# Substitution analysis of a nanobody designed against a GntR-type protein

The target was an HTH gntR-type domain-containing protein from Actinomycetota. Its binding site was largely helical, with hydrophobic patches bordered by charged side chains. All structures and binding outcomes described here were predicted computationally, not measured.

Target sequence: MVRLDVVSVIDAVTADLRARVLSGDLPPGQALVETDVAGRYDVARPTAKAAIENLVRERLLERSAHKTARVMRLTPEDARDIYRSRAVIEAEALRVLARTRVVPPAARAANAEIAALTDASPRDAVDPDMRFHASLVDAIGSERTTRMYRSLVSEVVLCMSQVQGASLLPTEVIVAEHERLLELIEAGEGDAAAALLGEHIGRARERLVERLGGEPGPEASAPSSVLRASGGGEDTAGA

Starting nanobody sequence: QVQLVESGGGLVQPGRSLRLSCAASGYTGSIYLAAWYRQAPGKQRELVASIELLDVKGYADSVKGRFTISRDNGKNTVYLQMNSLKPEDTAVYYCNVIGSDYWGQGTQVTVSS

Predicted structure:
């Protein structure tokens, strides 16, 4: 007899290791050895192996030529690839949603959560920010697209972990640009929503590249087109 | 130093509800995984509910539909809403912020007629 909830042991070890990788408790380059993992969680060695292999498949660990899995060390080039890939999926999701003009309630709730983070560290915004974007992708109703995008989310969070929580965009910019995306969806303006998303992600991408030690493109310094009236008009023409 | 404090346990009759809270202090990061476990006398500790990144929730089959896990990151608090309690839910309940080795002291839940 096979108990269906036995799968939860592998999933539980996988989830714990994932959280340790994403929080930075297991830092870049850290080896995950099957026997050590099995000992830590008091599980059979095949269970530890399966959990480690799940994380290799999720691109949170990489396997060396000697078959030891290690926490992925992301490069500026990796960050560009990850962020370009998310932009492709997210832009199409915005175009699909704009055709029906339906904004998912989860996106509004996630943006409200970000807006409520008045004294929080930049790290506190990572999860609700990704929930905002993922809710838009989820709302197109494509199980395979959702699954593909969810694998990228872990890599995005890993990028943020490796820059030690430095804010890529100020919270108020994030909230305002997210709200504008939702307005454009409601207005049926899919191409404009996709263009704004490209600006949003492009700024974050190039700032992330810089924090990872790479040479940022000009997008890193681009002003928010949504906050142009507030940010661009603040000339101190002192007398 | 992280400290976890569970509360909200007690003695209740079957069919009633309890809400457990787990307050985390000294923790300065995002909670990427939080979980509730329980341990009945003479049994192994078992996972009851978990909440991951993107509010992905998991439940043991024995509590699915009756228990709800949630979190409030602004208060560094994780909750377990337990409805329709049964005698087999009697246990000490522990919270854990997964991604760390931090555990609370536990809170006793007793469901008895």
């Amino acid at each position: 007899m096979v108990r269906l909830d036995v799968v939860s042991v592998i999933d539980a070890v996988t989830a714990d290791l994932r959280a340790r990788v994403l929080s930075g408790d297991l830092p870049p380059g850290q080896a995950l050895v099957e026997t050590d993992v099995a000992g830590r969680y008091d599980v059979a060695r095949p269970t530890a192996k399966a959990a480690i292999e799940n994380l290799v498949r999720e691109r949170l660990l990489e396997r060396s030529a000697h078959k030891t899995a290690r926490v992925m060390r992301l490069t500026p080039e990796d960050a560009r690839d990850i962020y370009r890939s998310r932009a492709v999926i997210e832009a199409e999701a915005l175009r699909v949603l704009a055709r029906t003009r339906v904004v998912p309630p989860a996106a509004r709730a996630a943006n409200a959560e970000i807006a409520a983070l008045t004294d929080a560290s930049p790290r506190d915004a990572v999860d609700p920010d990704m929930r905002f974007h993922a809710s838009l992708v989820d709302a197109i109703g494509s199980e395979r697209t959702t699954r593909m995008y969810r694998s990228l989310v872990s890599e995005v969070v890993l990028c943020m972990s490796q820059v030690q929580g430095a804010s890529l965009l100020p919270t108020e910019v994030i909230v305002a640009e997210h709200e504008r995306l939702l307005e454009l969806i409601e207005a049926g303006e899919g191409d404009a929503a996709a263009a704004l998303l490209g600006e949003h992600i492009g700024r974050a991408r190039e700032r992330l590249v810089e924090r990872l030690g790479g040479e940022p493109g000009p997008e890193a310094s681009a002003p928010s087109s949504v906050l142009r009236a507030s940010g661009g008009g603040e000339d101190t023409a002192g007398a | 130093q992280v400290q976890l404090v569970e509360s909200g346990g007690g003695l209740v009759q079957p069919g009633r509800s309890l809400r457990l809270s787990c307050a985390a202090s000294g923790y300065t990061g995002s909670i990427y995984l939080a979980a509730w476990y329980r341990q009945a006398p003479g049994k192994q500790r078992e996972l009851v509910a978990s909440i991951e990144l993107l509010d992905v929730k998991g439940y043991a089959d024995s509590v699915k539909g009756r228990f709800t896990i949630s979190r409030d990151n602004g208060k560094n608090t994780v909750y377990l809403q337990m409805n329709s309690l049964k005698p087999e839910d009697t246990a000490v309940y522990y919270c854990n912020v997964i991604g760390s080795d931090y555990w609370g002291q536990g809170t006793q839940v007793t469901v008895s007629s």

Numbering is sequential along each chain and follows no antibody scheme. Initially, nanobody Tyr32, Leu33 and Glu52 met the target helix spanning Ala15 to Ser23, while nanobody Leu53, Leu54, Asp55 and Arg71 lay around target Asp127 and Arg131. Each nanobody mutant was made from, and compared with, the best design so far, termed the baseline.

## 1. L33W and D55K

The L33W/D55K mutant strongly underperformed the starting design in silico. In CDR1, Leu33 had rested against target Ala15, Asp16 and Ala19, and in CDR2, Asp55 had formed a salt bridge with target Arg131. The mutant could not be placed reliably, so crowding by tryptophan and repulsion of lysine remained conjectures.

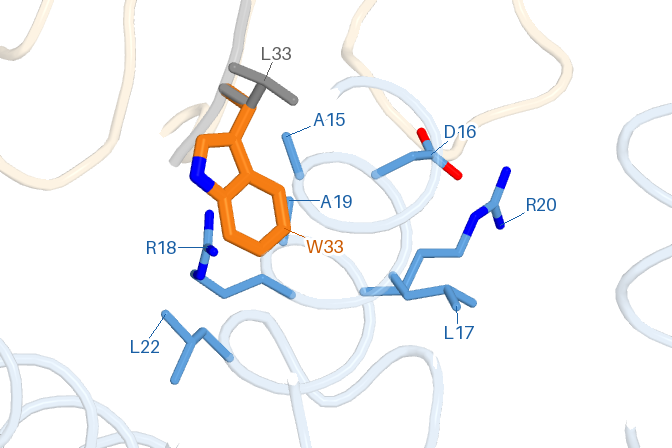
L33W near target Ala15, Asp16 and Ala19, with the mutant laid onto the earlier pose (old side chain gray, new orange, target residues blue). Only one of the repeated predictions is pictured each time, with dashes for its possible hydrogen bonds; some don't hold up in repeat predictions, and the text doesn't count them.

## 2. L53A and D55S

Combining L53A with D55S in CDR2 was expected to hurt greatly. Leu53 had contacted target Asp127 and Val157, and Asp55 had paired with target Arg131. No dependable binding orientation emerged, perhaps because hydrophobic surface and a complementary charge were removed together.

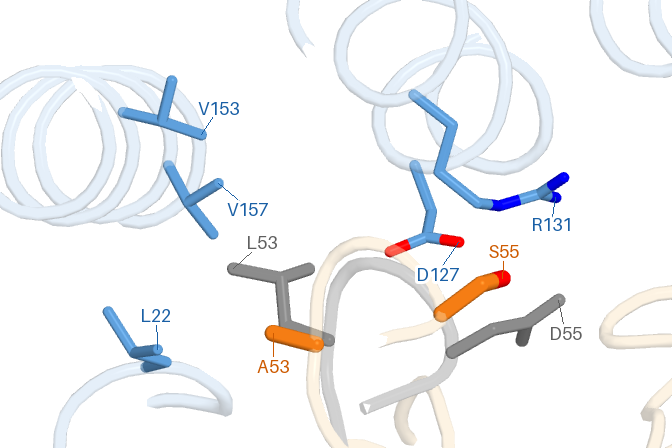
L53A and D55S beside target Asp127, Arg131 and Val157.

## 3. S30A and D101Y

The S30A/D101Y mutant roughly matched the baseline in silico and was not retained. In CDR1, alanine lost Ser30's hydrogen bond to the target Arg123 backbone. In CDR3, Asp101's salt bridges with target Arg20 and Arg40 gave way to tyrosine packing against Arg40. Nanobody Ile98 gained contact with target Arg20, so new packing may have offset the polar losses.

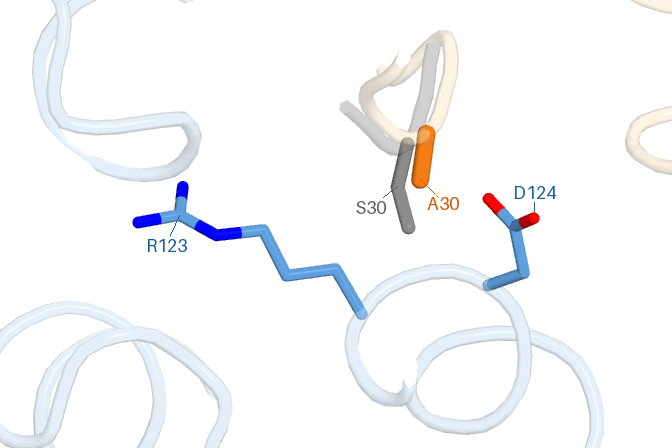
S30A beside target Arg123 and Asp124.

## 4. L33Y and L54F

With L33Y and L54F, the nanobody underperformed severely in silico, and its placement was uncertain. Leu33 had faced the target helix at Ala15 and Ala19, while CDR2 Leu54 had sat among target Met130, Arg131, Arg150 and Val153. Either site may have lacked room for an aromatic ring.

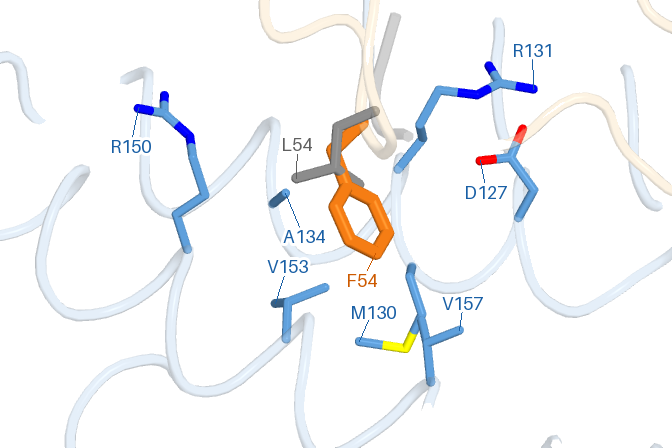
L54F among target Met130, Arg131, Arg150 and Val153.

## 5. S100G

S100G outperformed the starting design in silico and became the baseline. In CDR3, Ser100 had only grazed target Arg20, and glycine made similarly faint contact with target Asp16 and Arg20. These contacts did not explain the gain, although glycine may have allowed a more favorable loop conformation.

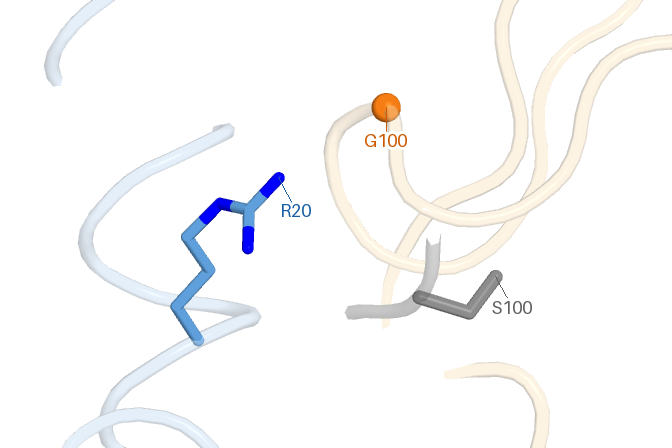
S100G near target Arg20, with the old nanobody laid onto the new pose.

## 6. Y32N and Y59F

Y32N together with Y59F was expected to hurt substantially, and no reliable complex was obtained. In CDR1, Tyr32 had covered target Ala19, Leu22, Ser23 and Val157, whereas CDR2 Tyr59 had made no consistent contact. Placing small, polar asparagine on this mostly hydrophobic patch was the likelier cause, though it was not tested alone.

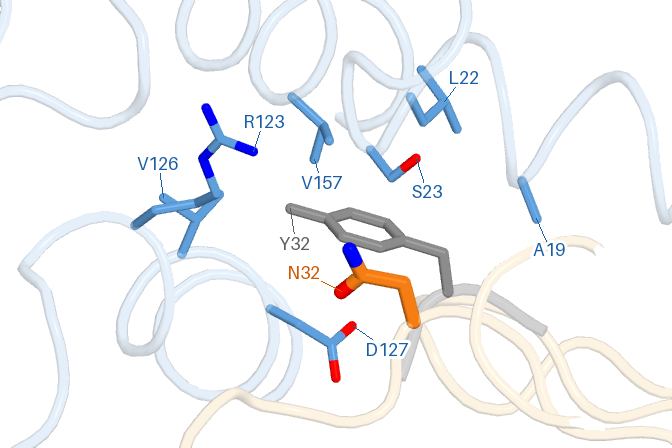
Y32N facing target Ala19, Leu22, Ser23 and Val157.

## 7. L33M and L53F

The L33M/L53F mutant underperformed by a wide margin in silico. Methionine kept Leu33's contacts with target Asp16 and Ala19 and added Ala15. Phenylalanine kept Leu53's contacts and also reached target Val126, Met130 and Val153. However, nanobody Ser30 lost its hydrogen bond to target Arg123, and nanobody Tyr32 lost contact with target Ala19, suggesting that the extra packing disturbed CDR1.

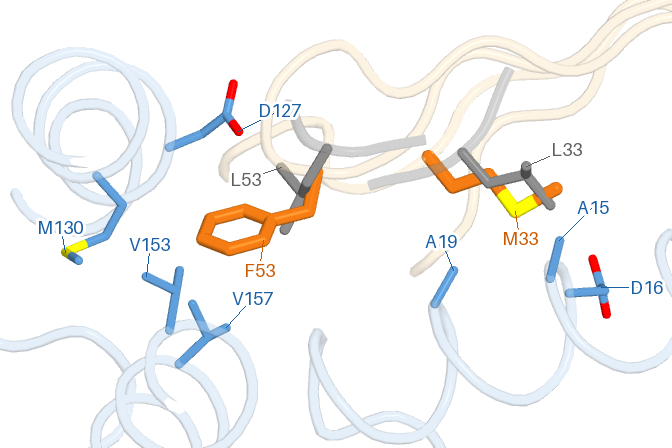
L53F and L33M with target Ala15, Ala19, Met130 and Val157.

## 8. L54V and G99P

L54V and G99P were jointly expected to help, and both entered the baseline. Valine retained packing against target Met130, Arg131 and Val153 but not Ala134 or Arg150, while its backbone gained hydrogen bonds to target Asp127 and Arg150. In CDR3, Gly99's backbone hydrogen bond to target Arg20 was replaced by proline contact with target Ser23, and nanobody Ile98 came to rest against that arginine. A closer-fitting CDR2, a stiffer CDR3 or both may have contributed.

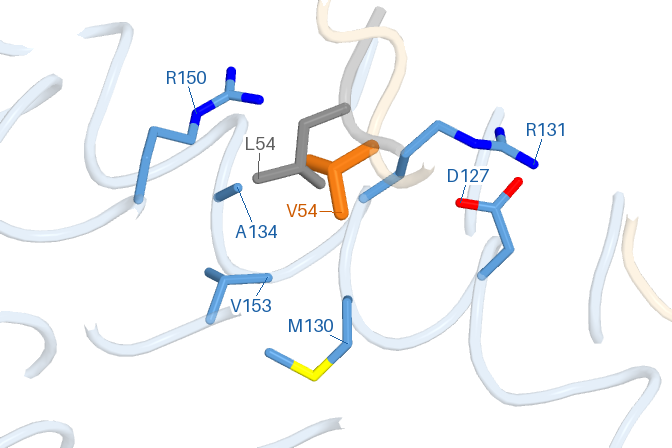
L54V among target Asp127, Met130, Arg131, Arg150 and Val153.

## 9. E52P and D101Y

In silico, E52P with D101Y greatly underperformed the baseline, yielding no trustworthy pose. CDR2 Glu52 had touched target Ala15 and formed a salt bridge with target Arg18, while Asp101 had paired with target Arg20. Removing both acids plausibly left these arginines without partners, and proline may also have distorted the backbone.

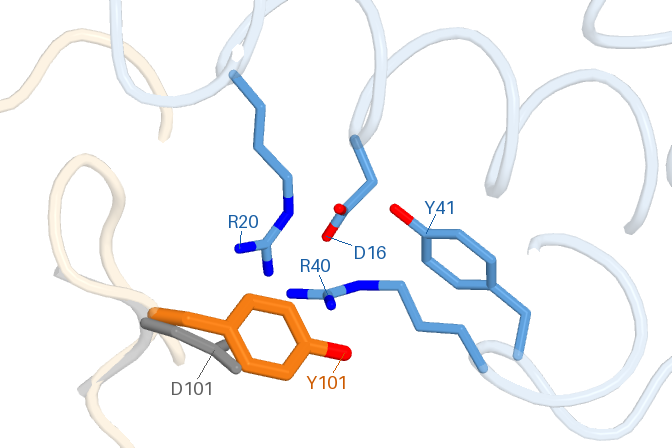
D101Y near target Arg20 and Arg40, with the mutant laid onto the earlier pose.

## 10. S30W

S30W alone was expected to hurt severely. Serine's hydrogen bond to the target Arg123 backbone was exchanged for tryptophan packing against target Asp127. Because mutant 3 had tolerated losing that bond, bulk beside the target loop seemed the better explanation.

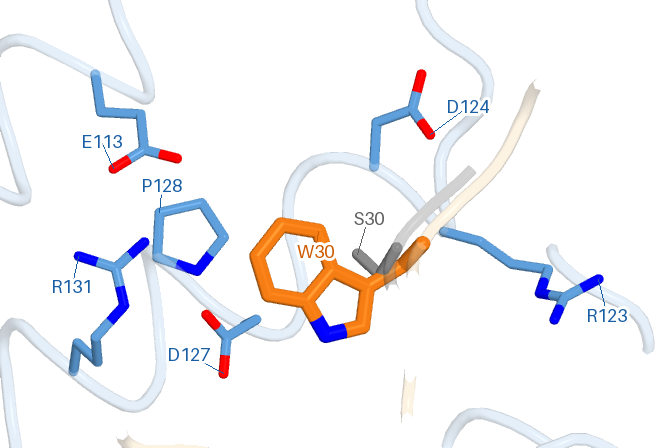
S30W beside target Arg123, Asp124 and Asp127.

## 11. L33F and I98E

The L33F/I98E mutant markedly underperformed in silico and could not be positioned with confidence. Leu33 had contacted target Ala15, Asp16 and Ala19, and CDR3 Ile98 had lain against target Asp16, Ala19 and Arg20. Phenylalanine may have crowded the helix, or glutamate may have been repelled by target Asp16.

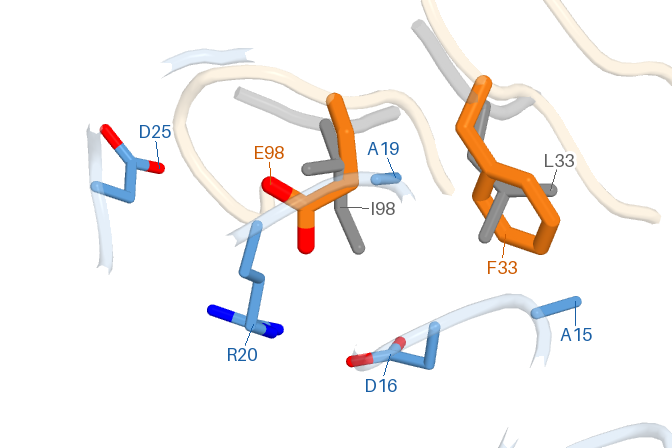
I98E and L33F near target Asp16, Ala19 and Arg20, with the mutant laid onto the earlier pose.

## 12. I98E and P99T

Pairing I98E with P99T was expected to hurt greatly, and the binding mode was unresolved. Ile98 and Pro99 had together lined the target helix from Asp16 to Ser23. A second poor result with glutamate suggested that position 98 preferred a nonpolar residue, although losing proline's rigidity could also have mattered.

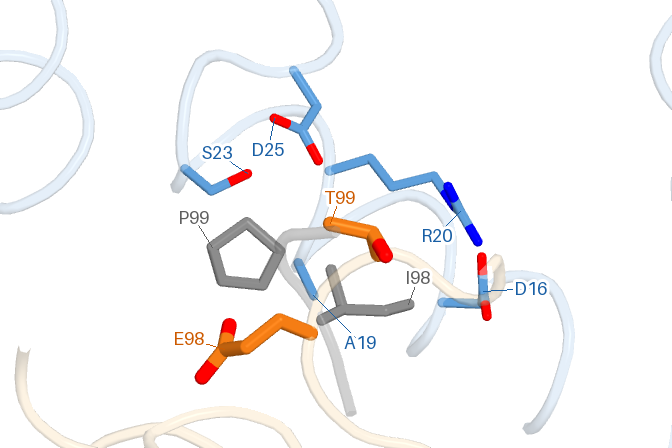
I98E and P99T near target Asp16, Arg20 and Ser23, with the mutant laid onto the earlier pose.

## 13. D101L

D101L strongly underperformed in silico, giving no credible arrangement of the complex. Asp101 had packed against target Arg20 and formed a salt bridge with it. Leucine may have suited these charged surroundings poorly. Charge loss was an incomplete explanation, since tyrosine had been tolerated in mutant 3, albeit in an earlier CDR3.

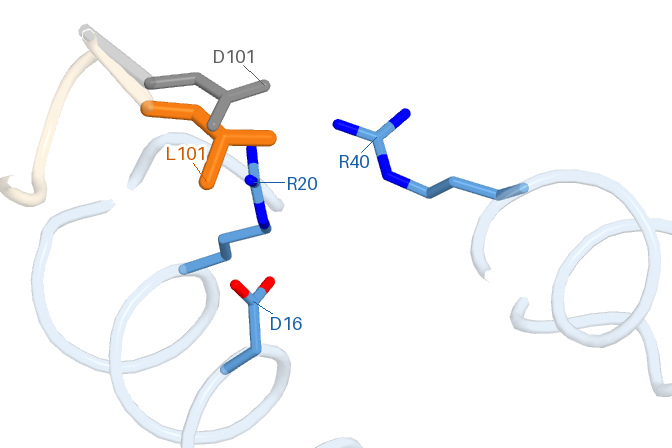
D101L near target Asp16, Arg20 and Arg40, with the mutant laid onto the earlier pose.

## 14. E52F

The single substitution E52F was expected to hurt substantially. Glu52 had contacted target Ala15 and paired with target Arg18, whereas the mutant had no well-defined pose. As in mutant 9, the result was consistent with a need for an acid opposite this arginine, though the ring's bulk may have contributed.

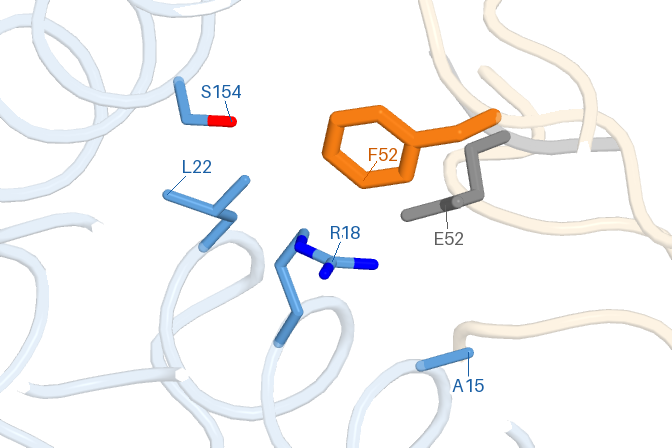
E52F facing target Ala15, Arg18 and Leu22.

## 15. Y32F and P99L

The mutant carrying Y32F and P99L underperformed heavily in silico. Phenylalanine preserved Tyr32's contacts with target Ala19, Leu22 and Ser23. Leu99 left target Ser23 for Ala12, Asp16 and Tyr41, and its backbone hydrogen-bonded to that aspartate. Nanobody Leu47 and Ile98 lost contact with target Ala12 and Ala19, respectively. This pointed to a rearranged CDR3, without excluding a role for the missing tyrosine hydroxyl.

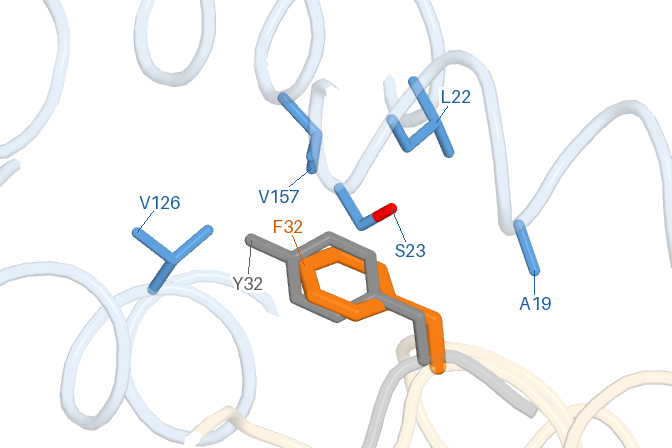
Y32F against target Ala19, Leu22 and Ser23.

## 16. G29S and I98V

G29S with I98V outperformed the baseline in silico, and both were kept. CDR1 position 29 remained peripheral, brushing target Arg123 instead of Asp124. Valine maintained Ile98's packing against target Ala19 and Arg20 but not Asp16. New hydrogen bonds joined nanobody Ser30 to the target Asp124 backbone, and the nanobody Gly100 backbone to target Arg20. Both loops may have settled more favorably, but neither substitution could be credited separately.

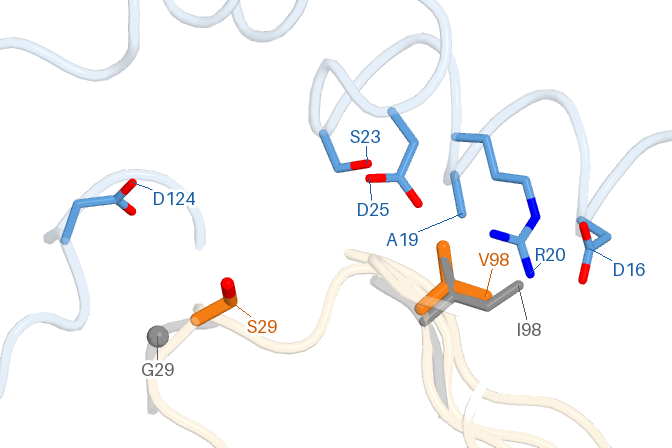
I98V and G29S with target Asp16, Ala19, Arg20 and Asp124.

## Final design and target preferences

Mutant 16 was the best design overall. Carrying G29S, L54V, I98V, G99P and S100G, it far outperformed the starting nanobody in silico and had a confidently predicted interface.

Final nanobody sequence: QVQLVESGGGLVQPGRSLRLSCAASGYTSSIYLAAWYRQAPGKQRELVASIELVDVKGYADSVKGRFTISRDNGKNTVYLQMNSLKPEDTAVYYCNVVPGDYWGQGTQVTVSS

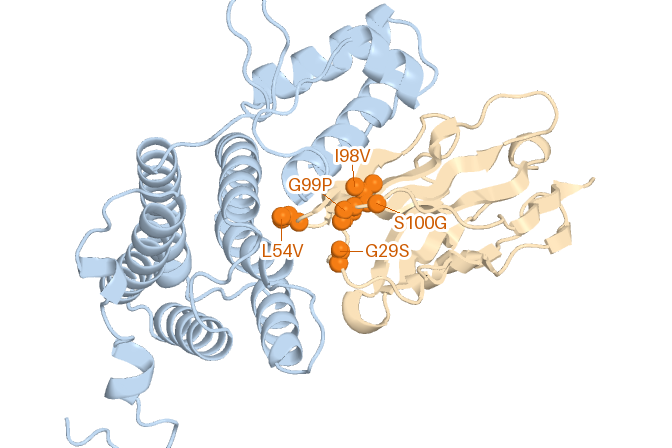
The final complex, with the target pale blue, the nanobody pale orange and side chains that differ from the start as orange spheres.

Along the target's Ala15 to Ser23 helix, the predictions favored an aromatic residue at nanobody position 32, leucine at 33 and an acid at 52 opposite target Arg18. In CDR3 they favored compact Val98, Pro99 and Gly100, the last offering backbone hydrogen bonds to target Arg20 and Asp25.

Around target Met130, Val153 and Val157, they favored modest aliphatic side chains at nanobody positions 53 and 54. Polar contacts framed this patch: nanobody Ser30 bonded to target Asp124, framework Arg71 paired with target Asp127, framework Asn73 bonded to target Glu113 and Arg123, and nanobody Asp55 lay against target Arg131.

The predictions disfavored tryptophan at nanobody position 30, phenylalanine at 52 and leucine at 101. Evidence from double mutants, which was less specific, also argued against aromatics at 33, 53 or 54, asparagine at 32, glutamate at 98, and replacing Asp55 or Pro99. Overall, the models preferred compact packing with preserved polar partners to larger side chains that reached more of the target.